The target was a bacterial protein, or possibly one domain of it, annotated as containing a Phage-Barnase-EndoU-ColicinE5/D-RelE like nuclease 2 domain. Its site combined a helical stretch with neighbouring loops, and the binder was a 90-residue minibinder.

Target sequence: MKETVVDRYGNQIYLTDERWQHIADTHPYMIGYKEHLLQTLRTGRRKQDAFDSTKYKYYKKFEDLEIGFNHVIVVVKCESAKDNNFVLTAYQTFIYSR

Starting binder sequence: MSAAERFLRDARRILRLVAIELWQENPSNNELVKEVFERSPSMGEREVLRVIKRLMRRLRPEGLKELARRVARRKLRSAEEIWRAVEEVD

In silico complex, binder last:
């Protein structure tokens, strides 16, 4: 089973149950934050990885995360030749604003 | 929201942060974080405080400093009261 969203750039991106379980295992504080993950994809800005041009990090600031964090980051694999874009992982982090 | 409700909400948030700090010190604590996140919404005040106290004993000095810093930076209204209650709970 999978959930699909469209990002602000028009790309369809999917999150499988397997990938969600992987996120919960490797970043357990993401439990309960699936909707934040999806909103980060829908409305967040993205930056292409400097070393792997098929990977993008989506960023979004939130005020209601766990103590010590202010952003959700979602890593997406974009297989453009196949029009296949999917979530690899996600986590909460803190980014200082200027 | 009442003061008692705010206290319990803030205590549960601190409990979850303690679990996250333990996980950051040792990633094998991922199952502890899952359990805390699943149970904390249904835990009463006394249980939350007891678990905070027990888990804080497992943190290294650096982890305790980081915990305190993150709570202070968040400016939780109940933080000082919660720390006192954790210290006093049996």
């Amino acid at each position: 089973m999978k959930e699909t969203v469209v990002d602000r750039y028009g790309n369809q991106i999917y999150l499988t149950d397997e990938r969600w379980q992987h996120i919960a295992d490797t970043h357990p504080y993401m439990i309960g934050y699936k909707e934040h993950l999806l909103q980060t994809l829908r409305t967040g800005r993205r930056k292409q990885d400097a070393f792997d041009s098929t990977k993008y990090k989506y960023y979004k600031k939130f005020e209601d995360l766990e103590i010590g964090f202010n952003h959700v980051i979602v890593v997406v694999k974009c297989e453009s030749a196949k029009d296949n874009n999917f979530v690899l992982t996600a986590y909460q982090t803190f980014i200082y604003s200027r | 929201m009442s003061a008692a409700e705010r206290f319990l909400r803030d205590a549960r948030r601190i409990l979850r942060l303690v679990a996250i700090e333990l996980w950051q010190e040792n990633p094998s604590n991922n199952e502890l974080v899952k359990e805390v996140f699943e149970r904390s919404p249904s835990m009463g005040e006394r249980e939350v405080l007891r678990v905070i106290k027990r888990l804080m004993r497992r943190l290294r000095p650096e982890g305790l400093k980081e915990l305190a810093r993150r709570v202070a930076r968040r400016k939780l209204r109940s933080a000082e009261e919660i720390w006192r209650a954790v210290e006093e709970v049996d």

The helical part of the target site included D25, P28 and Y29, and the loops supplied I31, E66, I67, G68 and F69. The binder faced it with helices 1, 2 and 4. All structures and binding effects here were computed, and none should be taken as an experimental result. Every swap was made in the binder, and each variant was compared with the current lead, initially the starting design.

The first variant, K34D with V71W, was predicted to have much worse affinity. K34 on helix 2 had formed a salt bridge with target D25 and lain against target I31, while V71 on helix 4 had only grazed target I67. No reliable bound arrangement emerged. Aspartate facing D25 would turn attraction into repulsion, although the bulky tryptophan could also have interfered.

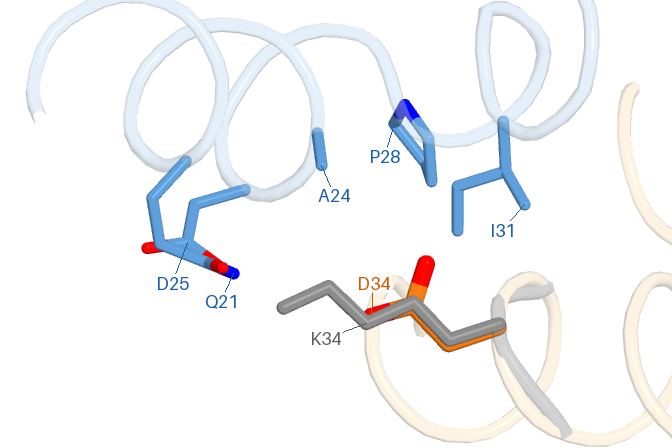
K34D laid onto the earlier design's pose, with the old side chain gray, the new one orange, and target residues, including D25, P28 and I31, blue. These views use one predicted model apiece and draw its polar contacts as dashes; only those that persist from model to model count as bonds in the text.

Edited by R16H and F37L, the binder was expected to bind far less strongly. R16 on helix 1 had made a salt bridge with target E66, and F37 on helix 2 had rested on target Y29 and E66. The variant could not be placed with confidence. Histidine is short and mostly neutral, and leucine lacks a flat ring, so both contacts around E66 may have suffered.

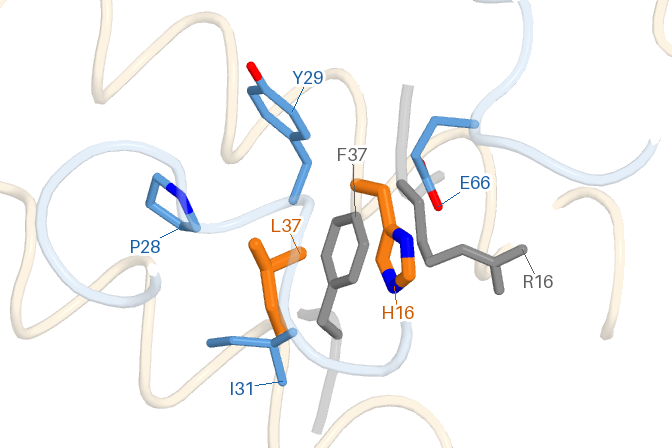
R16H and F37L beside target P28, Y29, I31 and E66.

L17E with R70T gave a much worse binder in the prediction. L17 on helix 1 had packed against target I67, and R70 on helix 4 against target G68. The new binding mode was uncertain. A carboxylate would plausibly sit poorly by greasy I67 and acidic E66, and threonine has little of arginine's reach.

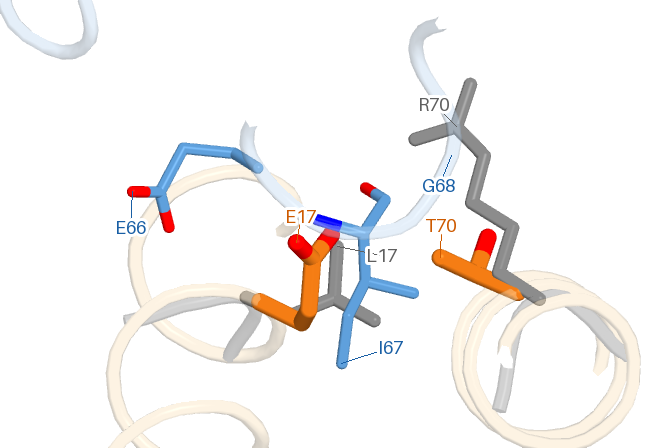
L17E and R70T laid onto the earlier design's pose, near target E66, I67 and G68.

With W23Y and L59I, the modelled hold on the target loosened. Tyrosine kept the helix 1 tryptophan's contacts with target P28 and Y29 and added a hydrogen bond to the backbone of target T26. Binder K34 shifted its packing from target D25 to P28, and loop position 59 had no lasting target contact either way. The broader tryptophan ring may have been worth more than the new bond.

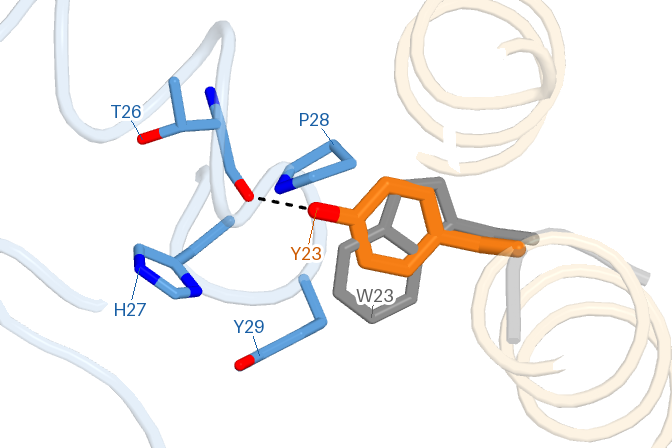
W23Y beside target T26, H27, P28 and Y29.

Under the R16A and L17K variant, the computed interaction was strongly disfavoured. No dependable complex was obtained. Alanine could not replace the salt bridge to target E66, and lysine brought a charge to where leucine had met target I67. A positive charge one position along apparently could not stand in for R16.

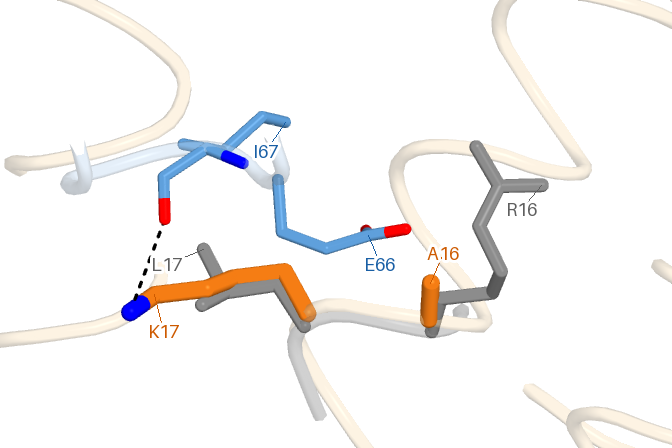
R16A and L17K beside target E66 and I67.

When R16E and R70Q were present, the predicted hold loosened sharply. The binder's position was again unresolved. Glutamate put a like charge opposite target E66, the likelier problem, while glutamine shortened the side chain that had reached target G68.

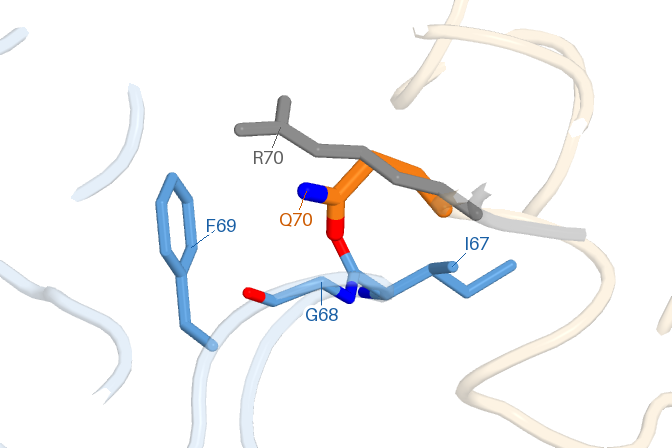
R70Q laid onto the earlier design's pose, near target I67, G68 and F69.

For N30G with R74Q, predicted affinity worsened greatly. N30 on helix 2 had hydrogen-bonded to the backbone of target D25, and R74 on helix 4 had leaned on target I67. No trustworthy pose remained. Glycine removes that bond and tends to destabilise helices, but its effect could not be separated from the glutamine's.

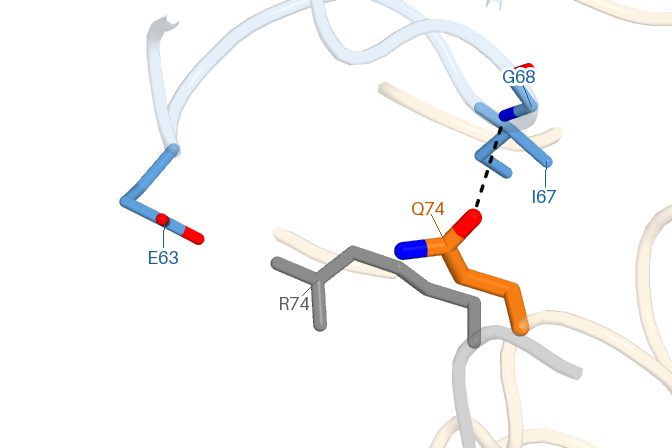
R74Q beside target E63, I67 and G68.

A binder carrying V33W and F37L was computed to bind much less strongly. V33 on helix 2 had sat against target P28, a turn away from F37 on target Y29 and E66. The variant had no convincing placement. Tryptophan may have crowded the proline, while leucine again removed the aromatic ring.

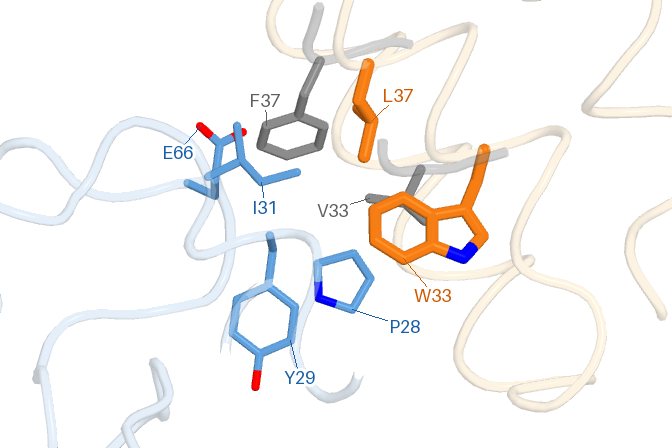
V33W and F37L laid onto the earlier design's pose, near target P28, Y29, I31 and E66.

R16I with Q24R made a far poorer binder by prediction. Q24 on helix 1 had merely brushed target F69, and no confident new contacts could be assigned. Isoleucine offered packing but no charge for target E66. Every replacement of R16 so far had gone with a large loss, which pointed to the salt bridge, though each had come with another swap.

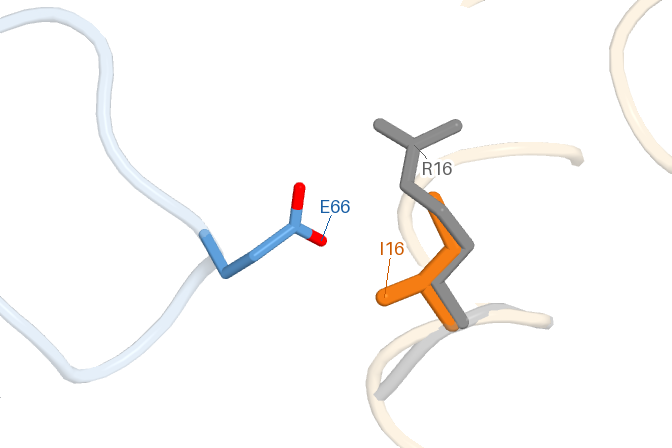
R16I laid onto the earlier design's pose, near target E66.

With F37Y and R74L, the expected hold became much looser. The model settled on no reliable complex. Tyrosine kept the ring that had met target Y29 and E66, but its hydroxyl may have lacked room or a partner. Leucine seemed chemically suited to target I67, yet its branched shape might not have fitted.

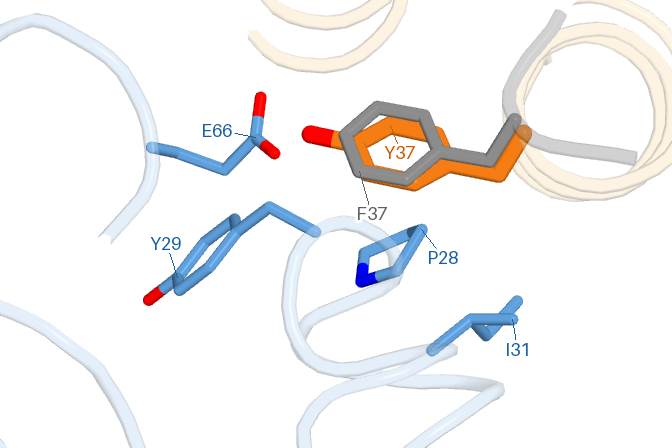
F37Y beside target P28, Y29, I31 and E66.

Under N30I and L76M, the predicted interaction was essentially unaffected, and the current lead was retained. Isoleucine traded the hydrogen bond to target D25 for packing on target P28, and methionine at loop position 76 settled against target I67, which leucine had only skimmed. Binder F37 gained target I31, whereas I20 lost target E66 and F69, and R70 lost target G68. Gains and losses may have cancelled, and the N30 bond appeared replaceable.

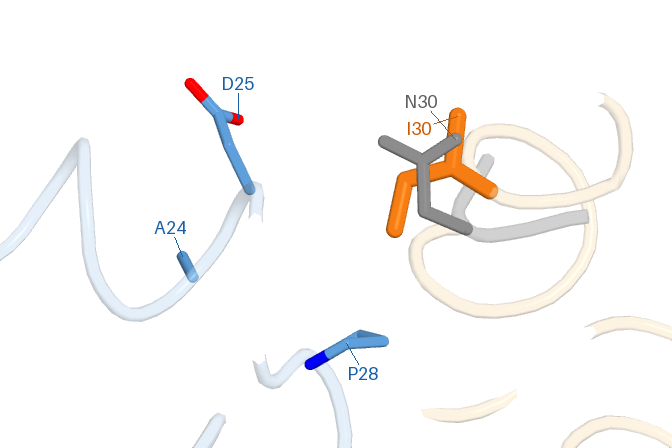
N30I beside target A24, D25 and P28.

Once R13S and W23L were in place, the modelled hold weakened greatly. R13 on helix 1 had lain along target I67, and W23 had covered target P28 and Y29. The binding mode became uncertain. Both replacements were smaller and probably withdrew packing from separate parts of the site at once.

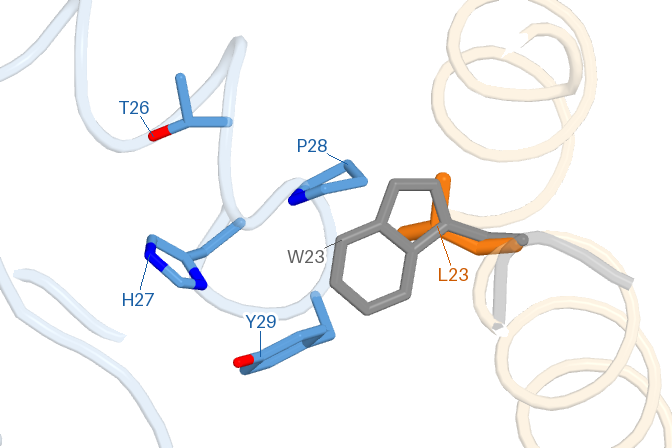
W23L laid onto the earlier design's pose, near target T26, H27, P28 and Y29.

For E21V with R74A, predicted affinity improved, and this variant became the current lead. Alanine still packed against target I67, suggesting that arginine's length and charge were unnecessary there. Position 21 on helix 1 had no persistent target contact before or after, though valine removed a negative charge from a binder facing an acidic site. Binder F37 gained target I31, while I20 lost target F69 and R70 lost target G68. Neither swap could be credited alone.

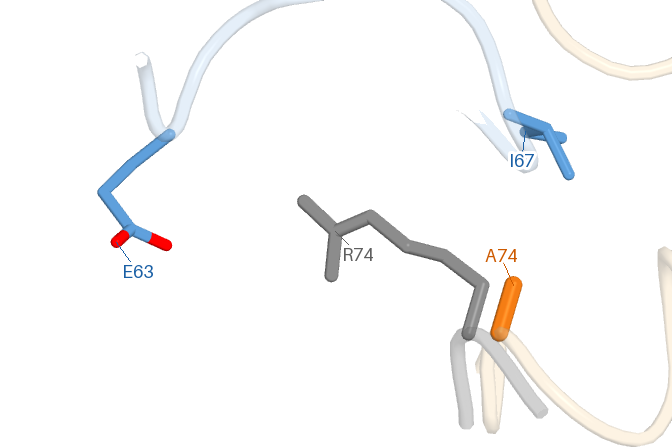
R74A beside target E63 and I67.

Edited by N30S and L76A, the current lead was predicted to bind far less strongly. Serine lost the hydrogen bond to target D25 without the packing that isoleucine had supplied. Alanine at 76 gave up a light touch on target I67, and binder A74 lost that residue too. Shrinking both side chains seemingly left nothing in compensation.

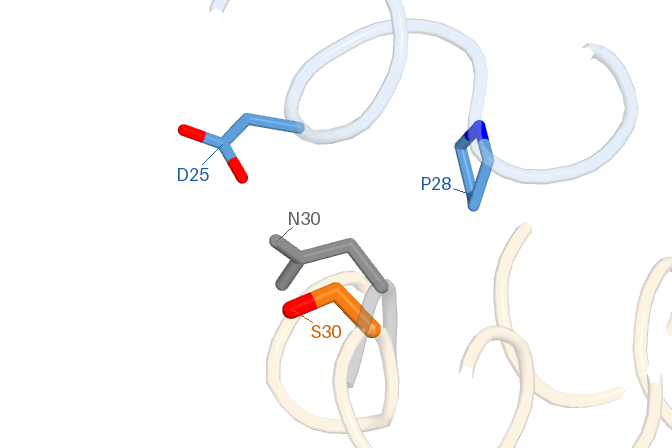
N30S beside target D25 and P28.

Q24F with K34Y yielded a much worse binder in the model. Phenylalanine, like glutamine, scarcely reached target F69. Tyrosine hydrogen-bonded to the backbone of target A24 and packed on target A24, P28 and I31, but the salt bridge to D25 was gone. Binder N30 gained target P28, R70 gained target F69 and a backbone hydrogen bond to I67, and binder E31 no longer lay near the like-charged D25. Binder F37 lost target I31, and A74 lost target I67. The new contacts apparently did not repay these losses, particularly the salt bridge.

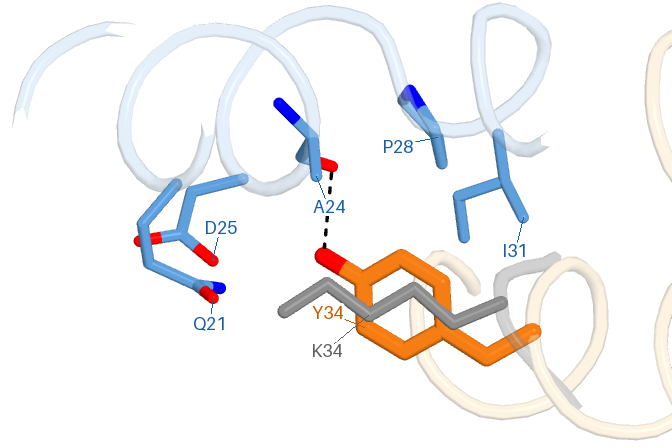
K34Y beside target Q21, A24, D25, P28 and I31.

With F37R and E38V, the computed hold loosened drastically. F37 had packed on target Y29, I31 and E66, while E38 on helix 2 had only just reached target I31. No credible pose was found. Arginine might have paired with E66, but it was probably a poor substitute for a ring among largely nonpolar neighbours.

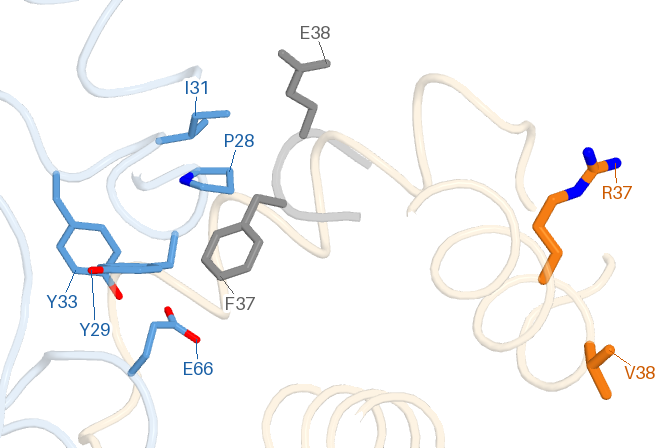
F37R and E38V beside target P28, Y29, I31, Y33 and E66.

Under the L17A and E38L variant, the predicted interaction was favoured, and both swaps were carried forward. Alanine kept the contact with target I67, and leucine, like glutamate, only grazed target I31. Binder I20 regained target F69, and R70 regained target G68. The smaller residue at 17 may have let the target loop sit closer, and losing another acid may have helped, but the two were not tested separately.

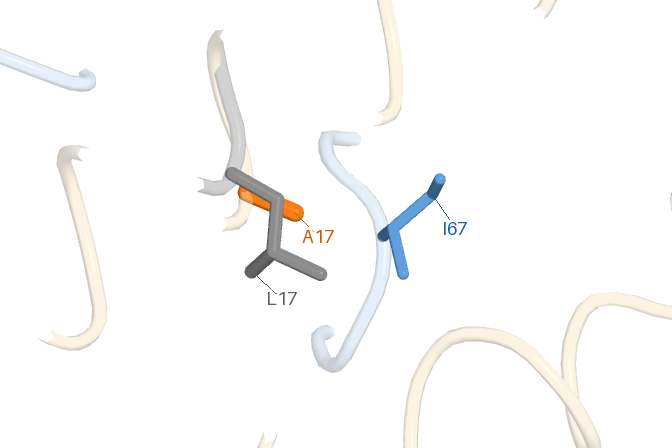
L17A beside target I67.

The best design overall carried L17A, E21V, E38L and R74A and was predicted to bind far better than the start. Its confidently modelled interface also included binder R73 against target F94.

Final binder sequence: MSAAERFLRDARRILRAVAIVLWQENPSNNELVKEVFLRSPSMGEREVLRVIKRLMRRLRPEGLKELARRVARAKLRSAEEIWRAVEEVD

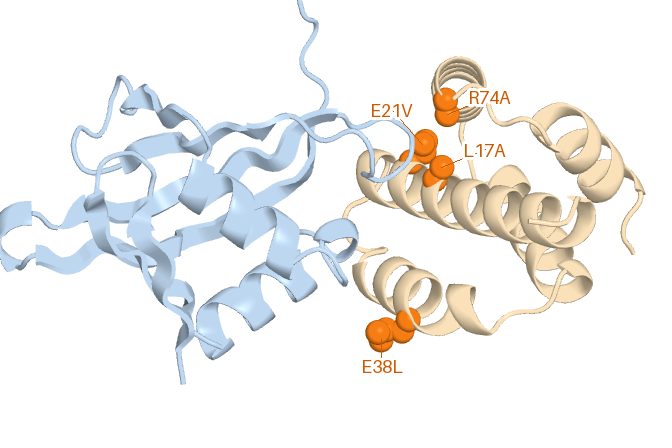
The whole final complex, with the target pale blue, the binder pale orange and side chains that differ from the start as orange spheres.

The predictions favoured a binder that met the target's acids with long, positive side chains, R16 for E66 and K34 for D25. They also favoured nonpolar cover over target P28 and Y29, supplied by binder I20, W23, V33 and F37, and no variant replacing either aromatic residue matched the current lead. Around target I67, the preferred arrangement was alanine at binder positions 17 and 74, with R13 retained and R70 beside target G68. Position 30 seemed to need a side chain that reached the target, by either hydrogen bonding or packing, and nonpolar residues in place of the glutamates at 21 and 38 accompanied the gains.

The predictions argued against removing or reversing the charges at 16 and 34, putting a charge at 17, adding bulk at 33, or using glycine or serine at 30. New hydrogen bonds did not make up for a smaller ring or a lost salt bridge. Because swaps always came in pairs, these preferences remained inferences about each position.